The starting design was an antibody Fv modelled against a 2Fe-2S ferredoxin-type domain-containing protein from Burkholderiales, its loops spanning a helix, neighboring strands and the C-terminal tail. Nothing was measured at the bench: all structures and effects described here came from structure prediction.

Target sequence: MSATFTVRLQRPGADPAQFEAPGDLPVLLAAERAGLAMESSCRNGTCRSCICLMEAGSVAYRIAWPGLSADEKHEGWILPCVAYATGDLALALPL

Starting design: VH: EVQLVESGGGLVQPGGSLRLSCAASGFSFSLSKMNWVRQAPGKGLEWVGQIREKLFGYTTHYAESVKGRFTISRDDSKNSLYLQMNSLKTEDTAVYYCARLSNQPDEKDYWGQGTTVTVSS VL: DIVMTQTPLSLSVTPGQPASISCKSSQSFEDFVSRDFFNWVLQKPGQSPQRLIYEISNRDSGVPDRFSGSGSGTDFTLKISRVEAEDVGVYYCMQSWTLPTFGQGTKLEIK

Predicted structure:
Amino acid sequence: MSATFTVRLQRPGADPAQFEAPGDLPVLLAAERAGLAMESSCRNGTCRSCICLMEAGSVAYRIAWPGLSADEKHEGWILPCVAYATGDLALALPL
Amino acid sequence: EVQLVESGGGLVQPGGSLRLSCAASGFSFSLSKMNWVRQAPGKGLEWVGQIREKLFGYTTHYAESVKGRFTISRDDSKNSLYLQMNSLKTEDTAVYYCARLSNQPDEKDYWGQGTTVTVSS
Amino acid sequence: DIVMTQTPLSLSVTPGQPASISCKSSQSFEDFVSRDFFNWVLQKPGQSPQRLIYEISNRDSGVPDRFSGSGSGTDFTLKISRVEAEDVGVYYCMQSWTLPTFGQGTKLEIK
């Protein structure tokens, strides 16, 4: 059984939401399974339309080159369409 | 390495204005939310305000004690943070720090050396 | 606004003895991710503040292991197992779950 983590999601103009993300499922797909909409387009880590800020927690990528700079990763920016939770997360959607 | 250097402090009369600057280097300033924190003589730390990153629309937030009088701005092309202080009061007398307060486990908090503002007749 | 209340506001400690500082918050840090935003900050005499403990109990790099943090909910504690002369300064609890707020500070002095 893969671990399941809790994700708290801050959305512009909406109350915070919370959902469960299995560690073997991309965070975006876990949000959609919970009935929450997140911005996306390519869903393969290249277009960056799903970008959001991870204010707490950790993720891993199973692709070699997610469309994030080293500085963006260092500052906590993630691509939920290809990011896998490795702990509980606090995420904030940009405007 | 990482540096935050405040400037622009000085002596000003009540009702006056000052503009503080903070020059940043050694980290990705444009990707960071930035804060002003002050410390009155012999007192504790008081958060003054925050400005968010570009992707969050550069939105600002202020402590109630300064709201309407102080304005935070930034210039990402110059790695600079600013605090415009208007209608200054004697209780605004403090050392003002610019700070990058991180919640990431791999990141340290960064504080400048502070710049002193004295508001008196 | 989350109010952070520290006790005591002043400590005078004989070198080698333990010290303990309490912080109470006006809002509970009960869920996992909110705990990631509770910190302890030290301001040594004549210096800028520096983070000492992050995420309630994790020491920043270079912080001696005689410092430990603990707590949950609204009650948090910083302990120094054996106070040394270099530990003098003002200790603040701090939260950044919402907009940052600080406790009043606890001044630690050597007897």
């Amino acid at each position: 059984m893969s671990a399941t983590f809790t994700v708290r999601l801050q959305r512009p103009g909406a109350d915070p939401a919370q959902f469960e993300a299995p560690g073997d499922l991309p965070v975006l797909l876990a949000a959609e399974r919970a009935g929450l909409a997140m911005e996306s387009s390519c869903r393969n880590g290249t277009c960056r339309s799903c970008i959001c800020l991870m204010e707490a927690g950790s993720v891993a990528y199973r692709i070699a080159w997610p469309g994030l700079s080293a500085d963006e990763k260092h500052e906590g920016w993630i691509l939920p369409c290809v990011a896998y939770a490795t702990g509980d997360l606090a995420l904030a959607l940009p405007l | 390495e990482v540096q935050l250097v405040e400037s622009g402090g000085g002596l000003v009369q009540p009702g006056g204005s000052l503009r503080l600057s903070c020059a940043a280097s050694g980290f990705s300033f444009s990707l960071s939310k930035m804060n002003w924190v002050r410390q009155a003589p012999g007192k504790g730390l008081e958060w003054v305000g925050q400005i968010r990153e570009k992707l969050f629309g550069y939105t600002t937030h202020y402590a109630e004690s300064v709201k309407g009088r102080f304005t935070i701005s930034r210039d990402d092309s110059k790695n600079s943070l600013y605090l415009q202080m208007n209608s200054l009061k004697t209780e605004d007398t403090a050392v003002y720090y610019c700070a990058r307060l991180s919640n990431q486990p791999d990141e340290k908090d960064y504080w400048g050396q502070g710049t002193t503002v004295t508001v008196s007749s | 606004d989350i109010v952070m209340t520290q006790t005591p506001l002043s400590l005078s400690v004989t070198p080698g003895q333990p010290a303990s500082i309490s912080c109470k918050s006006s809002q509970s840090f009960e869920d996992f991710v909110s705990r990631d935003f509770f910190n302890w900050v030290l301001q040594k005499p004549g210096q800028s503040p520096q983070r000492l403990i992050y995420e309630i109990s994790n020491r920043d790099s270079g912080v001696p292991d005689r410092f430990s943090g603990s707590g949950s909910g609204t009650d948090f504690t910083l302990k120094i197992s054996r106070v040394e002369a270099e530990d003098v300064g003002v200790y603040y609890c701090m939260q950044s779950w919402t907009l940052p707020t600080f406790g009043q500070g606890t001044k630690l002095e050597i007897k």

Numbering ran sequentially along each chain. Heavy Ser28, Leu31, Ser32, Arg100 and Glu107 faced the acidic helix bearing target Asp71, Glu72, His74 and Glu75. Heavy Leu55 and Phe56 covered a hydrophobic patch around target Leu53, Trp77 and Pro94, while heavy Arg52 paired with target Glu55. The light chain laid CDR-L1 across target Arg8, Ala56 and Asp88 to Ala90. This design was the first parent sequence, and each mutant was compared with the parent of its time.

The first mutant changed heavy phenylalanine 56 to glycine in CDR-H2, and predicted binding was sharply reduced. The ring had rested against target Leu53, Trp77, Ala92, Leu93 and Pro94, and without it the antibody could not be placed reliably. Glycine probably left this patch uncovered and may also have loosened the loop.

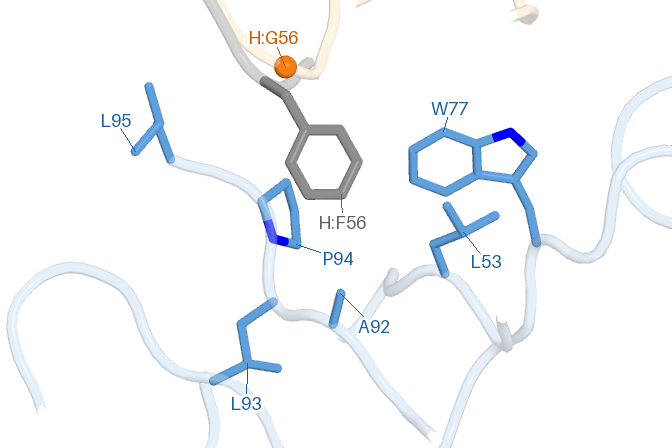
Heavy phenylalanine 56 to glycine, overlaid on the parent's pose near target Leu53, Trp77 and Pro94, with the old side chain gray, the new residue orange and target residues blue. Each close-up shows one of several predicted models, with close polar atoms joined by dashes; only those that persist from model to model count as bonds in the text.

Changing heavy arginine 52 to glutamate, also in CDR-H2, left predicted binding essentially unchanged. The salt bridge to target Glu55 disappeared, the glutamate found no lasting partner, and heavy Glu107 lost its hydrogen bond to target His74. Since even a charge reversal was tolerated, the bridge appeared to contribute little.

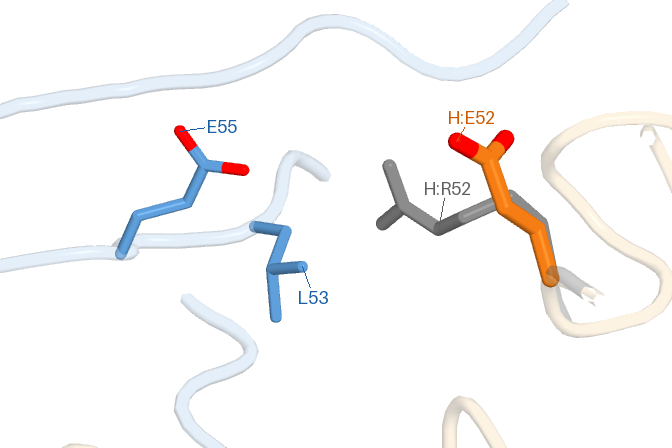
Heavy arginine 52 to glutamate, beside target Leu53 and Glu55.

In CDR-H3, the substitution of heavy glutamate 107 to lysine was computed to be favorable. Glutamate had hydrogen-bonded to target His74 but sat near the like charge of target Glu75. Lysine lay against both and bonded to the Glu75 backbone. Relief of repulsion plausibly outweighed the loss of heavy Ser28's packing against target Asp71 and heavy Ser32's hydrogen bond to target Glu75. This mutant became the parent sequence.

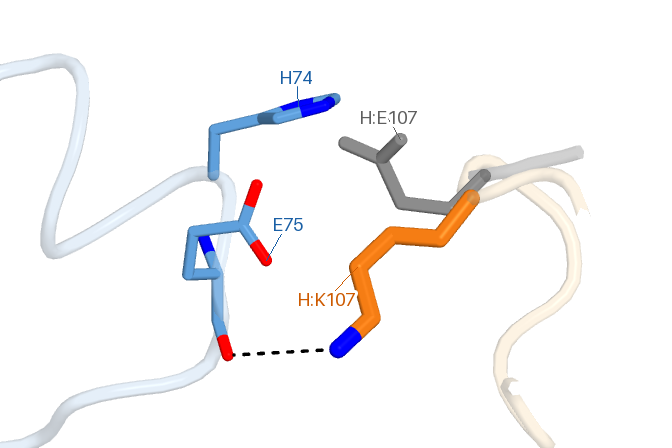
Heavy glutamate 107 to lysine, with target His74 and Glu75.

The predicted effect of light phenylalanine 37 to proline, in CDR-L1, was negative. The ring had covered target Glu55 and Ala56, whereas proline kept no stable contact. Light Arg35 reached target Ala56 and heavy Gln104 bonded to the target Glu55 backbone, but these apparently could not offset the missing ring or proline's constraint on the loop.

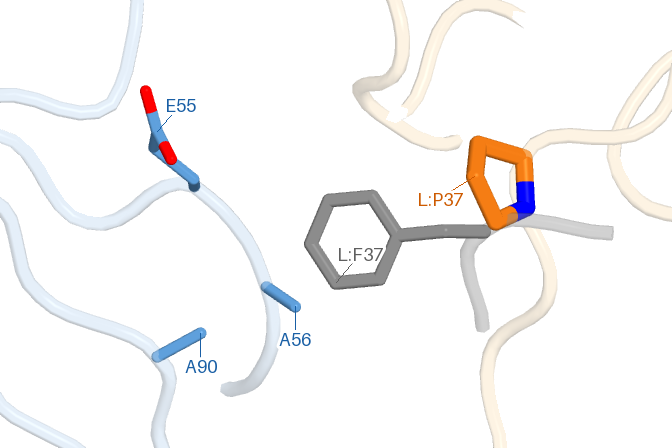
Light phenylalanine 37 to proline, near target Glu55, Ala56 and Ala90.

Predicted binding fell steeply on changing heavy arginine 52 to tyrosine. The parent's arginine had paired with target Glu55, but the mutant gave no dependable arrangement from which to read contacts. Because glutamate had earlier given up that pairing harmlessly, a poor fit of the rigid aromatic ring seemed the likelier cause.

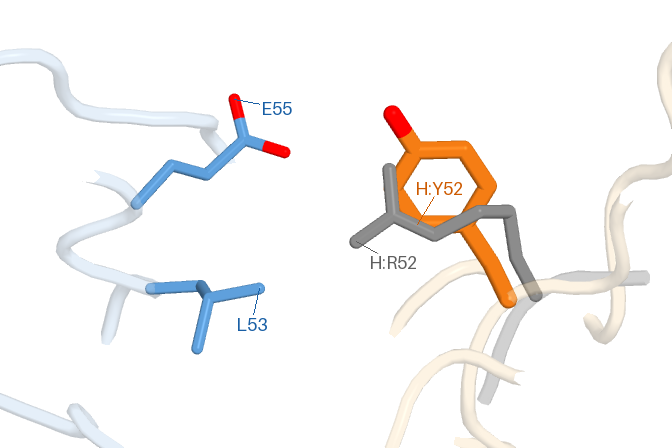
Heavy arginine 52 to tyrosine, beside target Leu53 and Glu55.

The substitution of light aspartate 36 to leucine in CDR-L1 improved predicted binding. Aspartate had touched only target Ala56, while leucine also lay against target Asp88, adding nonpolar surface and removing a negative charge near an acidic residue. Light Val33 shifted from target Asp88 to Thr6, and heavy Ser28 and Ser32 recovered their lost helix contacts. The leucine joined heavy Lys107 in the parent sequence.

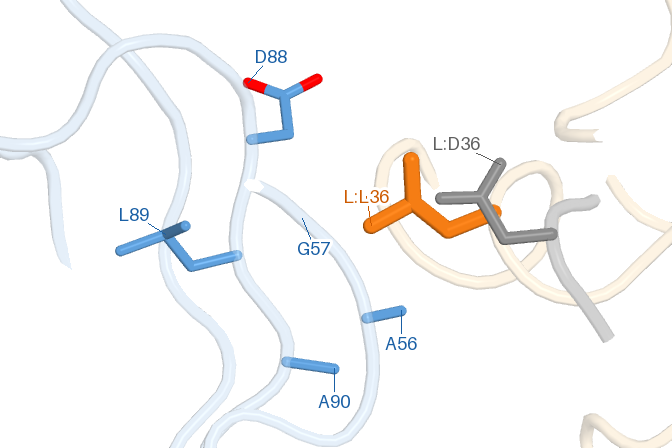
Light aspartate 36 to leucine, with target Ala56, Asp88 and Leu89.

Taking heavy phenylalanine 56 to tyrosine was computed to be neutral. The ring kept its hydrophobic contacts, and the new side chain hydrogen-bonded to the backbone of target Leu53 and Ala92. Elsewhere, heavy Lys107 lost a salt bridge to target Glu75 present in this parent. The added bonds may only have repaid the cost of removing a hydroxyl from water.

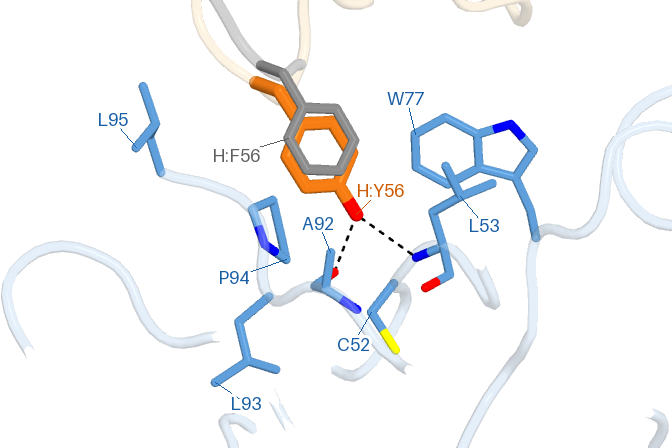
Heavy phenylalanine 56 to tyrosine, among target Leu53, Trp77, Ala92 and Pro94.

At the same position, heavy phenylalanine 56 to tryptophan had a negative predicted effect. The indole met the same target residues and bonded to the target Leu93 backbone, and heavy Leu31 gained packing against target Trp77. These contacts did not explain the decline, although the patch may have suited a single six-membered ring better.

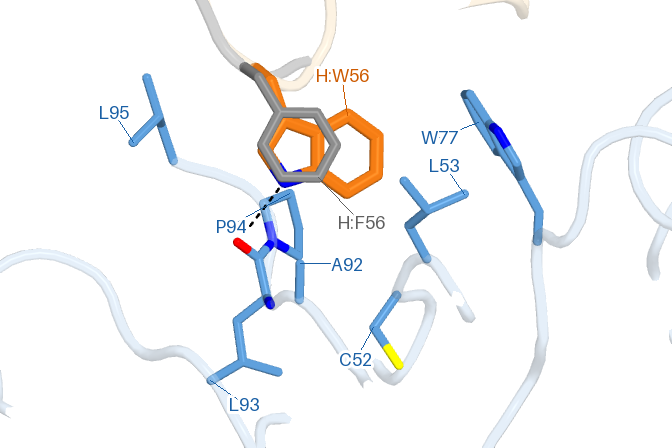
Heavy phenylalanine 56 to tryptophan, among target Leu53, Trp77, Leu93 and Pro94.

Predicted binding stayed about level with heavy tyrosine 110 to leucine, at the end of CDR-H3. Tyrosine had only grazed target His74 and leucine made no persistent contact, though heavy Arg100 gained packing against target Glu75. The position seemed peripheral.

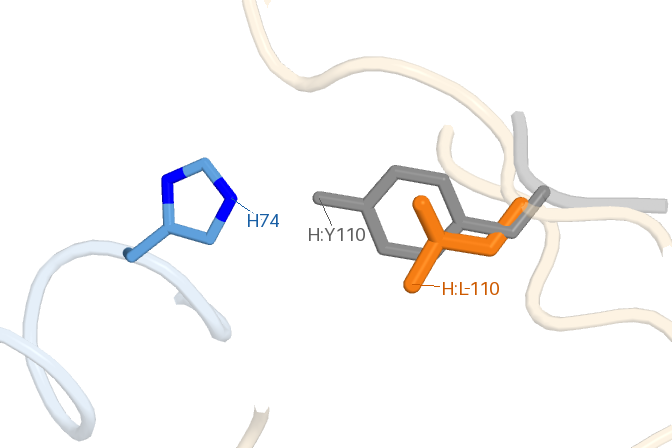
Heavy tyrosine 110 to leucine, near target His74.

Changing light leucine 36 to asparagine was computed to be unfavorable. Asparagine retained target Ala56 but not Asp88. Light Val33 left target Thr6 and heavy Ser28 lost its packing against target Asp71, while light Phe32 reached target Arg8. As a neutral amide also fell short, leucine's advantage over aspartate probably involved hydrophobic packing and went beyond removal of charge.

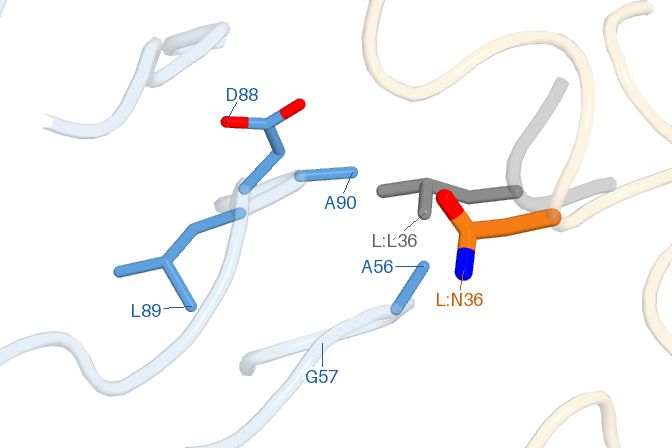
Light leucine 36 to asparagine, with target Ala56, Asp88 and Leu89.

With heavy lysine 107 to leucine, predicted binding was about unchanged. Leucine lay against target His74 and Glu75 without lysine's salt bridge or backbone hydrogen bond, and light Val33 lost touch with target Ala90. This suggested that the earlier gain at this position owed more to removing glutamate than to adding a positive charge.

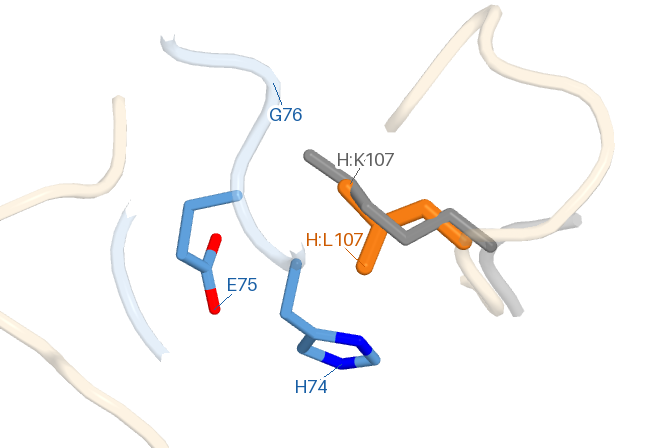
Heavy lysine 107 to leucine, beside target His74, Glu75 and Gly76.

In CDR-H1, heavy leucine 31 to serine reduced predicted binding. Leucine had stretched across target Asp71, Glu72 and Glu75, its backbone bonding to target Trp77; serine touched only Glu75. The hydrogen bond from heavy Ser28 to target Asp71 and the bridge from heavy Lys107 to target Glu75 also went. Even this acidic helix apparently offered useful packing along the carbon portions of its side chains.

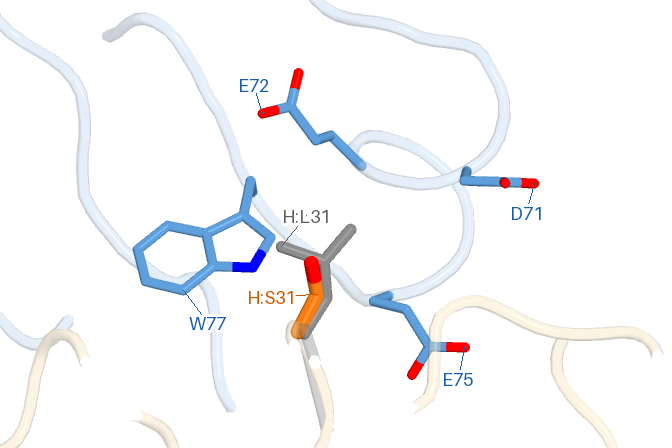
Heavy leucine 31 to serine, against target Asp71, Glu72, Glu75 and Trp77.

For heavy glutamate 53 to tryptophan in CDR-H2, the predicted effect was strongly negative. Tryptophan kept glutamate's contact with target Trp77 and added target Leu53. Heavy Gln104 gained a bond to the target Glu55 backbone, while heavy Arg52 lost its bridge to that residue. That bridge had seemed dispensable, so crowding by the indole was a more plausible, though unproven, explanation.

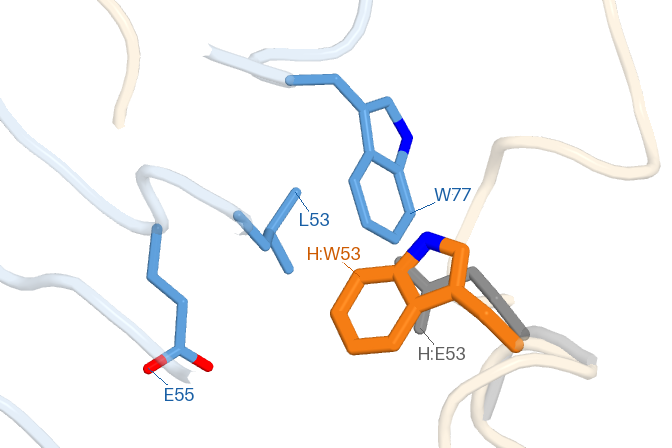
Heavy glutamate 53 to tryptophan, near target Leu53, Glu55 and Trp77.

The CDR-H3 substitution of heavy asparagine 103 to isoleucine was computed to be unfavorable. Asparagine had merely brushed target Glu55 and Ala56, and isoleucine pressed more fully against both. The contacts alone gave no reason for the loss; a branched nonpolar group may have fitted poorly beside the carboxylate.

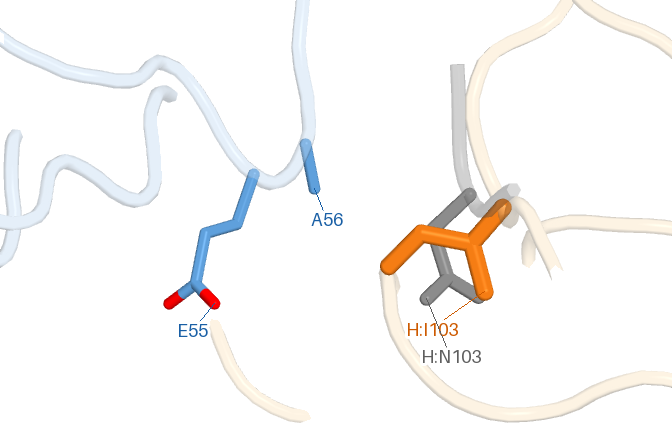
Heavy asparagine 103 to isoleucine, with target Glu55 and Ala56.

Changing heavy glutamate 53 to glutamine had a positive predicted effect. Both side chains rested on target Trp77, against which heavy Leu31 now packed as well. Glutamine preserved size while dropping a negative charge, which plausibly suited an aromatic surface flanked by acidic residues and avoided tryptophan's bulk. The substitution was carried into the parent sequence.

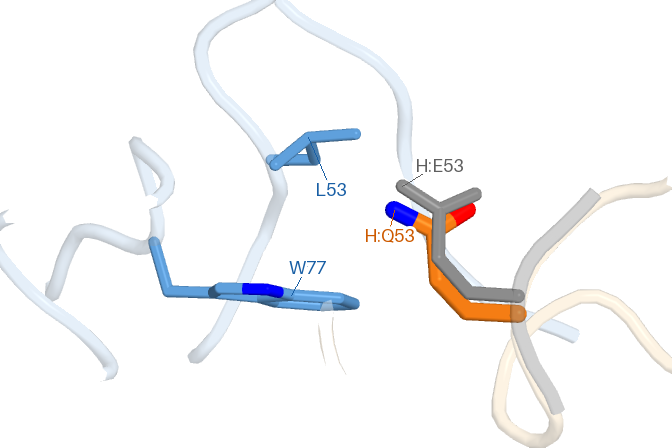
Heavy glutamate 53 to glutamine, near target Leu53 and Trp77.

The mutant with heavy tyrosine 110 to histidine showed no appreciable change in predicted binding. The glancing contact with target His74 was lost and nothing stable replaced it. As with leucine, the interface seemed indifferent to this side chain.

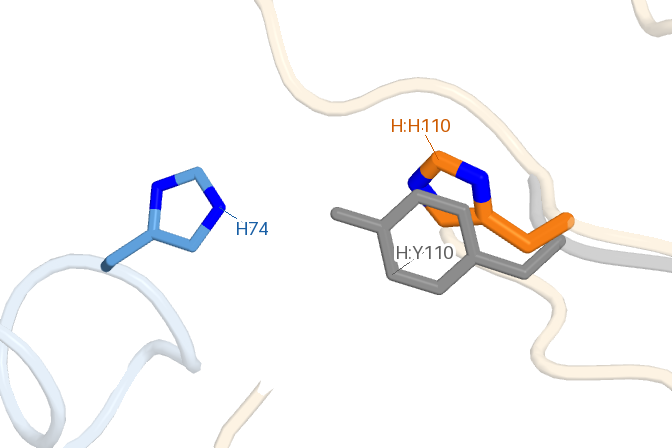
Heavy tyrosine 110 to histidine, near target His74.

The predicted effect of heavy glutamine 104 to tryptophan in CDR-H3 was neutral. Tryptophan preserved the hydrogen bond to the target Met54 backbone and spread over target Glu55, Ala56, Glu75 and Gly76, while light Asp31 regained a salt bridge with target Arg8. There was evidently room for a large ring, but the contacts did not reveal why it brought no benefit.

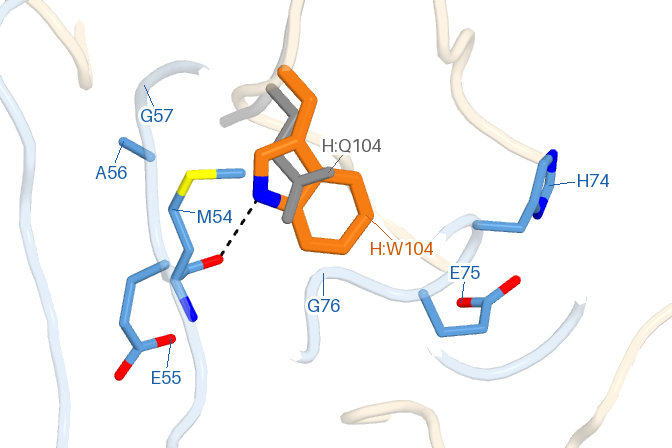
Heavy glutamine 104 to tryptophan, among target Met54, Glu55, Ala56, Glu75 and Gly76.

Exchanging heavy lysine 107 to arginine left predicted binding much the same. In this parent, lysine lay against target His74 and bonded to its backbone, and arginine did likewise. That fitted a position where several side chains served about equally once the acid was gone.

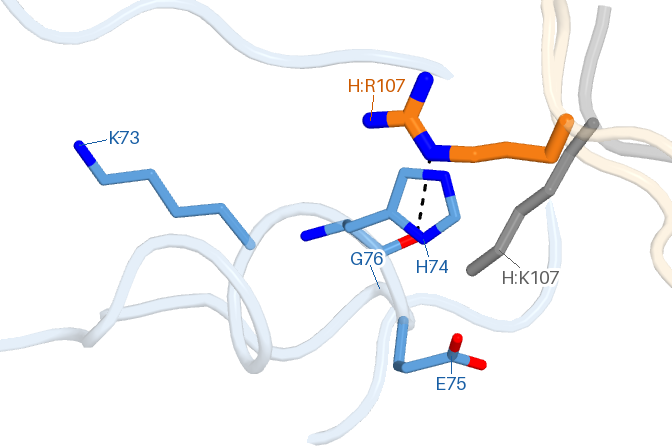
Heavy lysine 107 to arginine, beside target Lys73, His74 and Glu75.

The best design overall combined heavy glutamate 107 to lysine, light aspartate 36 to leucine and heavy glutamate 53 to glutamine. Its predicted binding was greatly improved over the start, and its interface was modelled with confidence.

Final design: VH: EVQLVESGGGLVQPGGSLRLSCAASGFSFSLSKMNWVRQAPGKGLEWVGQIRQKLFGYTTHYAESVKGRFTISRDDSKNSLYLQMNSLKTEDTAVYYCARLSNQPDKKDYWGQGTTVTVSS VL: DIVMTQTPLSLSVTPGQPASISCKSSQSFEDFVSRLFFNWVLQKPGQSPQRLIYEISNRDSGVPDRFSGSGSGTDFTLKISRVEAEDVGVYYCMQSWTLPTFGQGTKLEIK

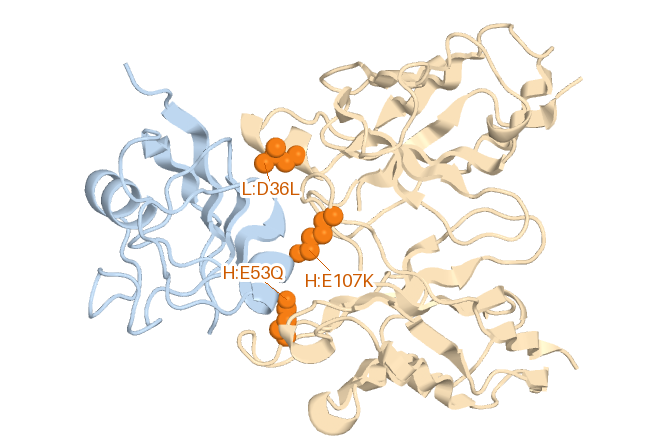
The whole final complex, with the target pale blue, the antibody pale orange and the side chains that differ from the start as orange spheres.

Taken together, the predictions favored a binder that brought less negative charge to this acidic face while keeping its hydrophobic packing. Every retained substitution replaced a carboxylate, but the replacement mattered. Heavy position 107, by target His74 and Glu75, accepted lysine, arginine or leucine. Light position 36, by target Ala56 and Asp88, preferred leucine to a small polar residue, and heavy position 53 did best with glutamine against target Trp77. The charge preference was local, since glutamate was tolerated at heavy position 52.

The modelled interface appeared to rest on phenylalanine or tyrosine at heavy position 56 over the hydrophobic patch, heavy Leu31 along the helix, and light Phe37 over target Glu55 and Ala56, though the last was tested only against proline. Heavy positions 104 and 110 tolerated the changes tried. The predictions argued against stripping back the packing residues, and against tyrosine at heavy position 52, tryptophan at heavy 53 or 56, and isoleucine at heavy 103. They favored side chains matched to each site in size and charge over those that simply added contacts.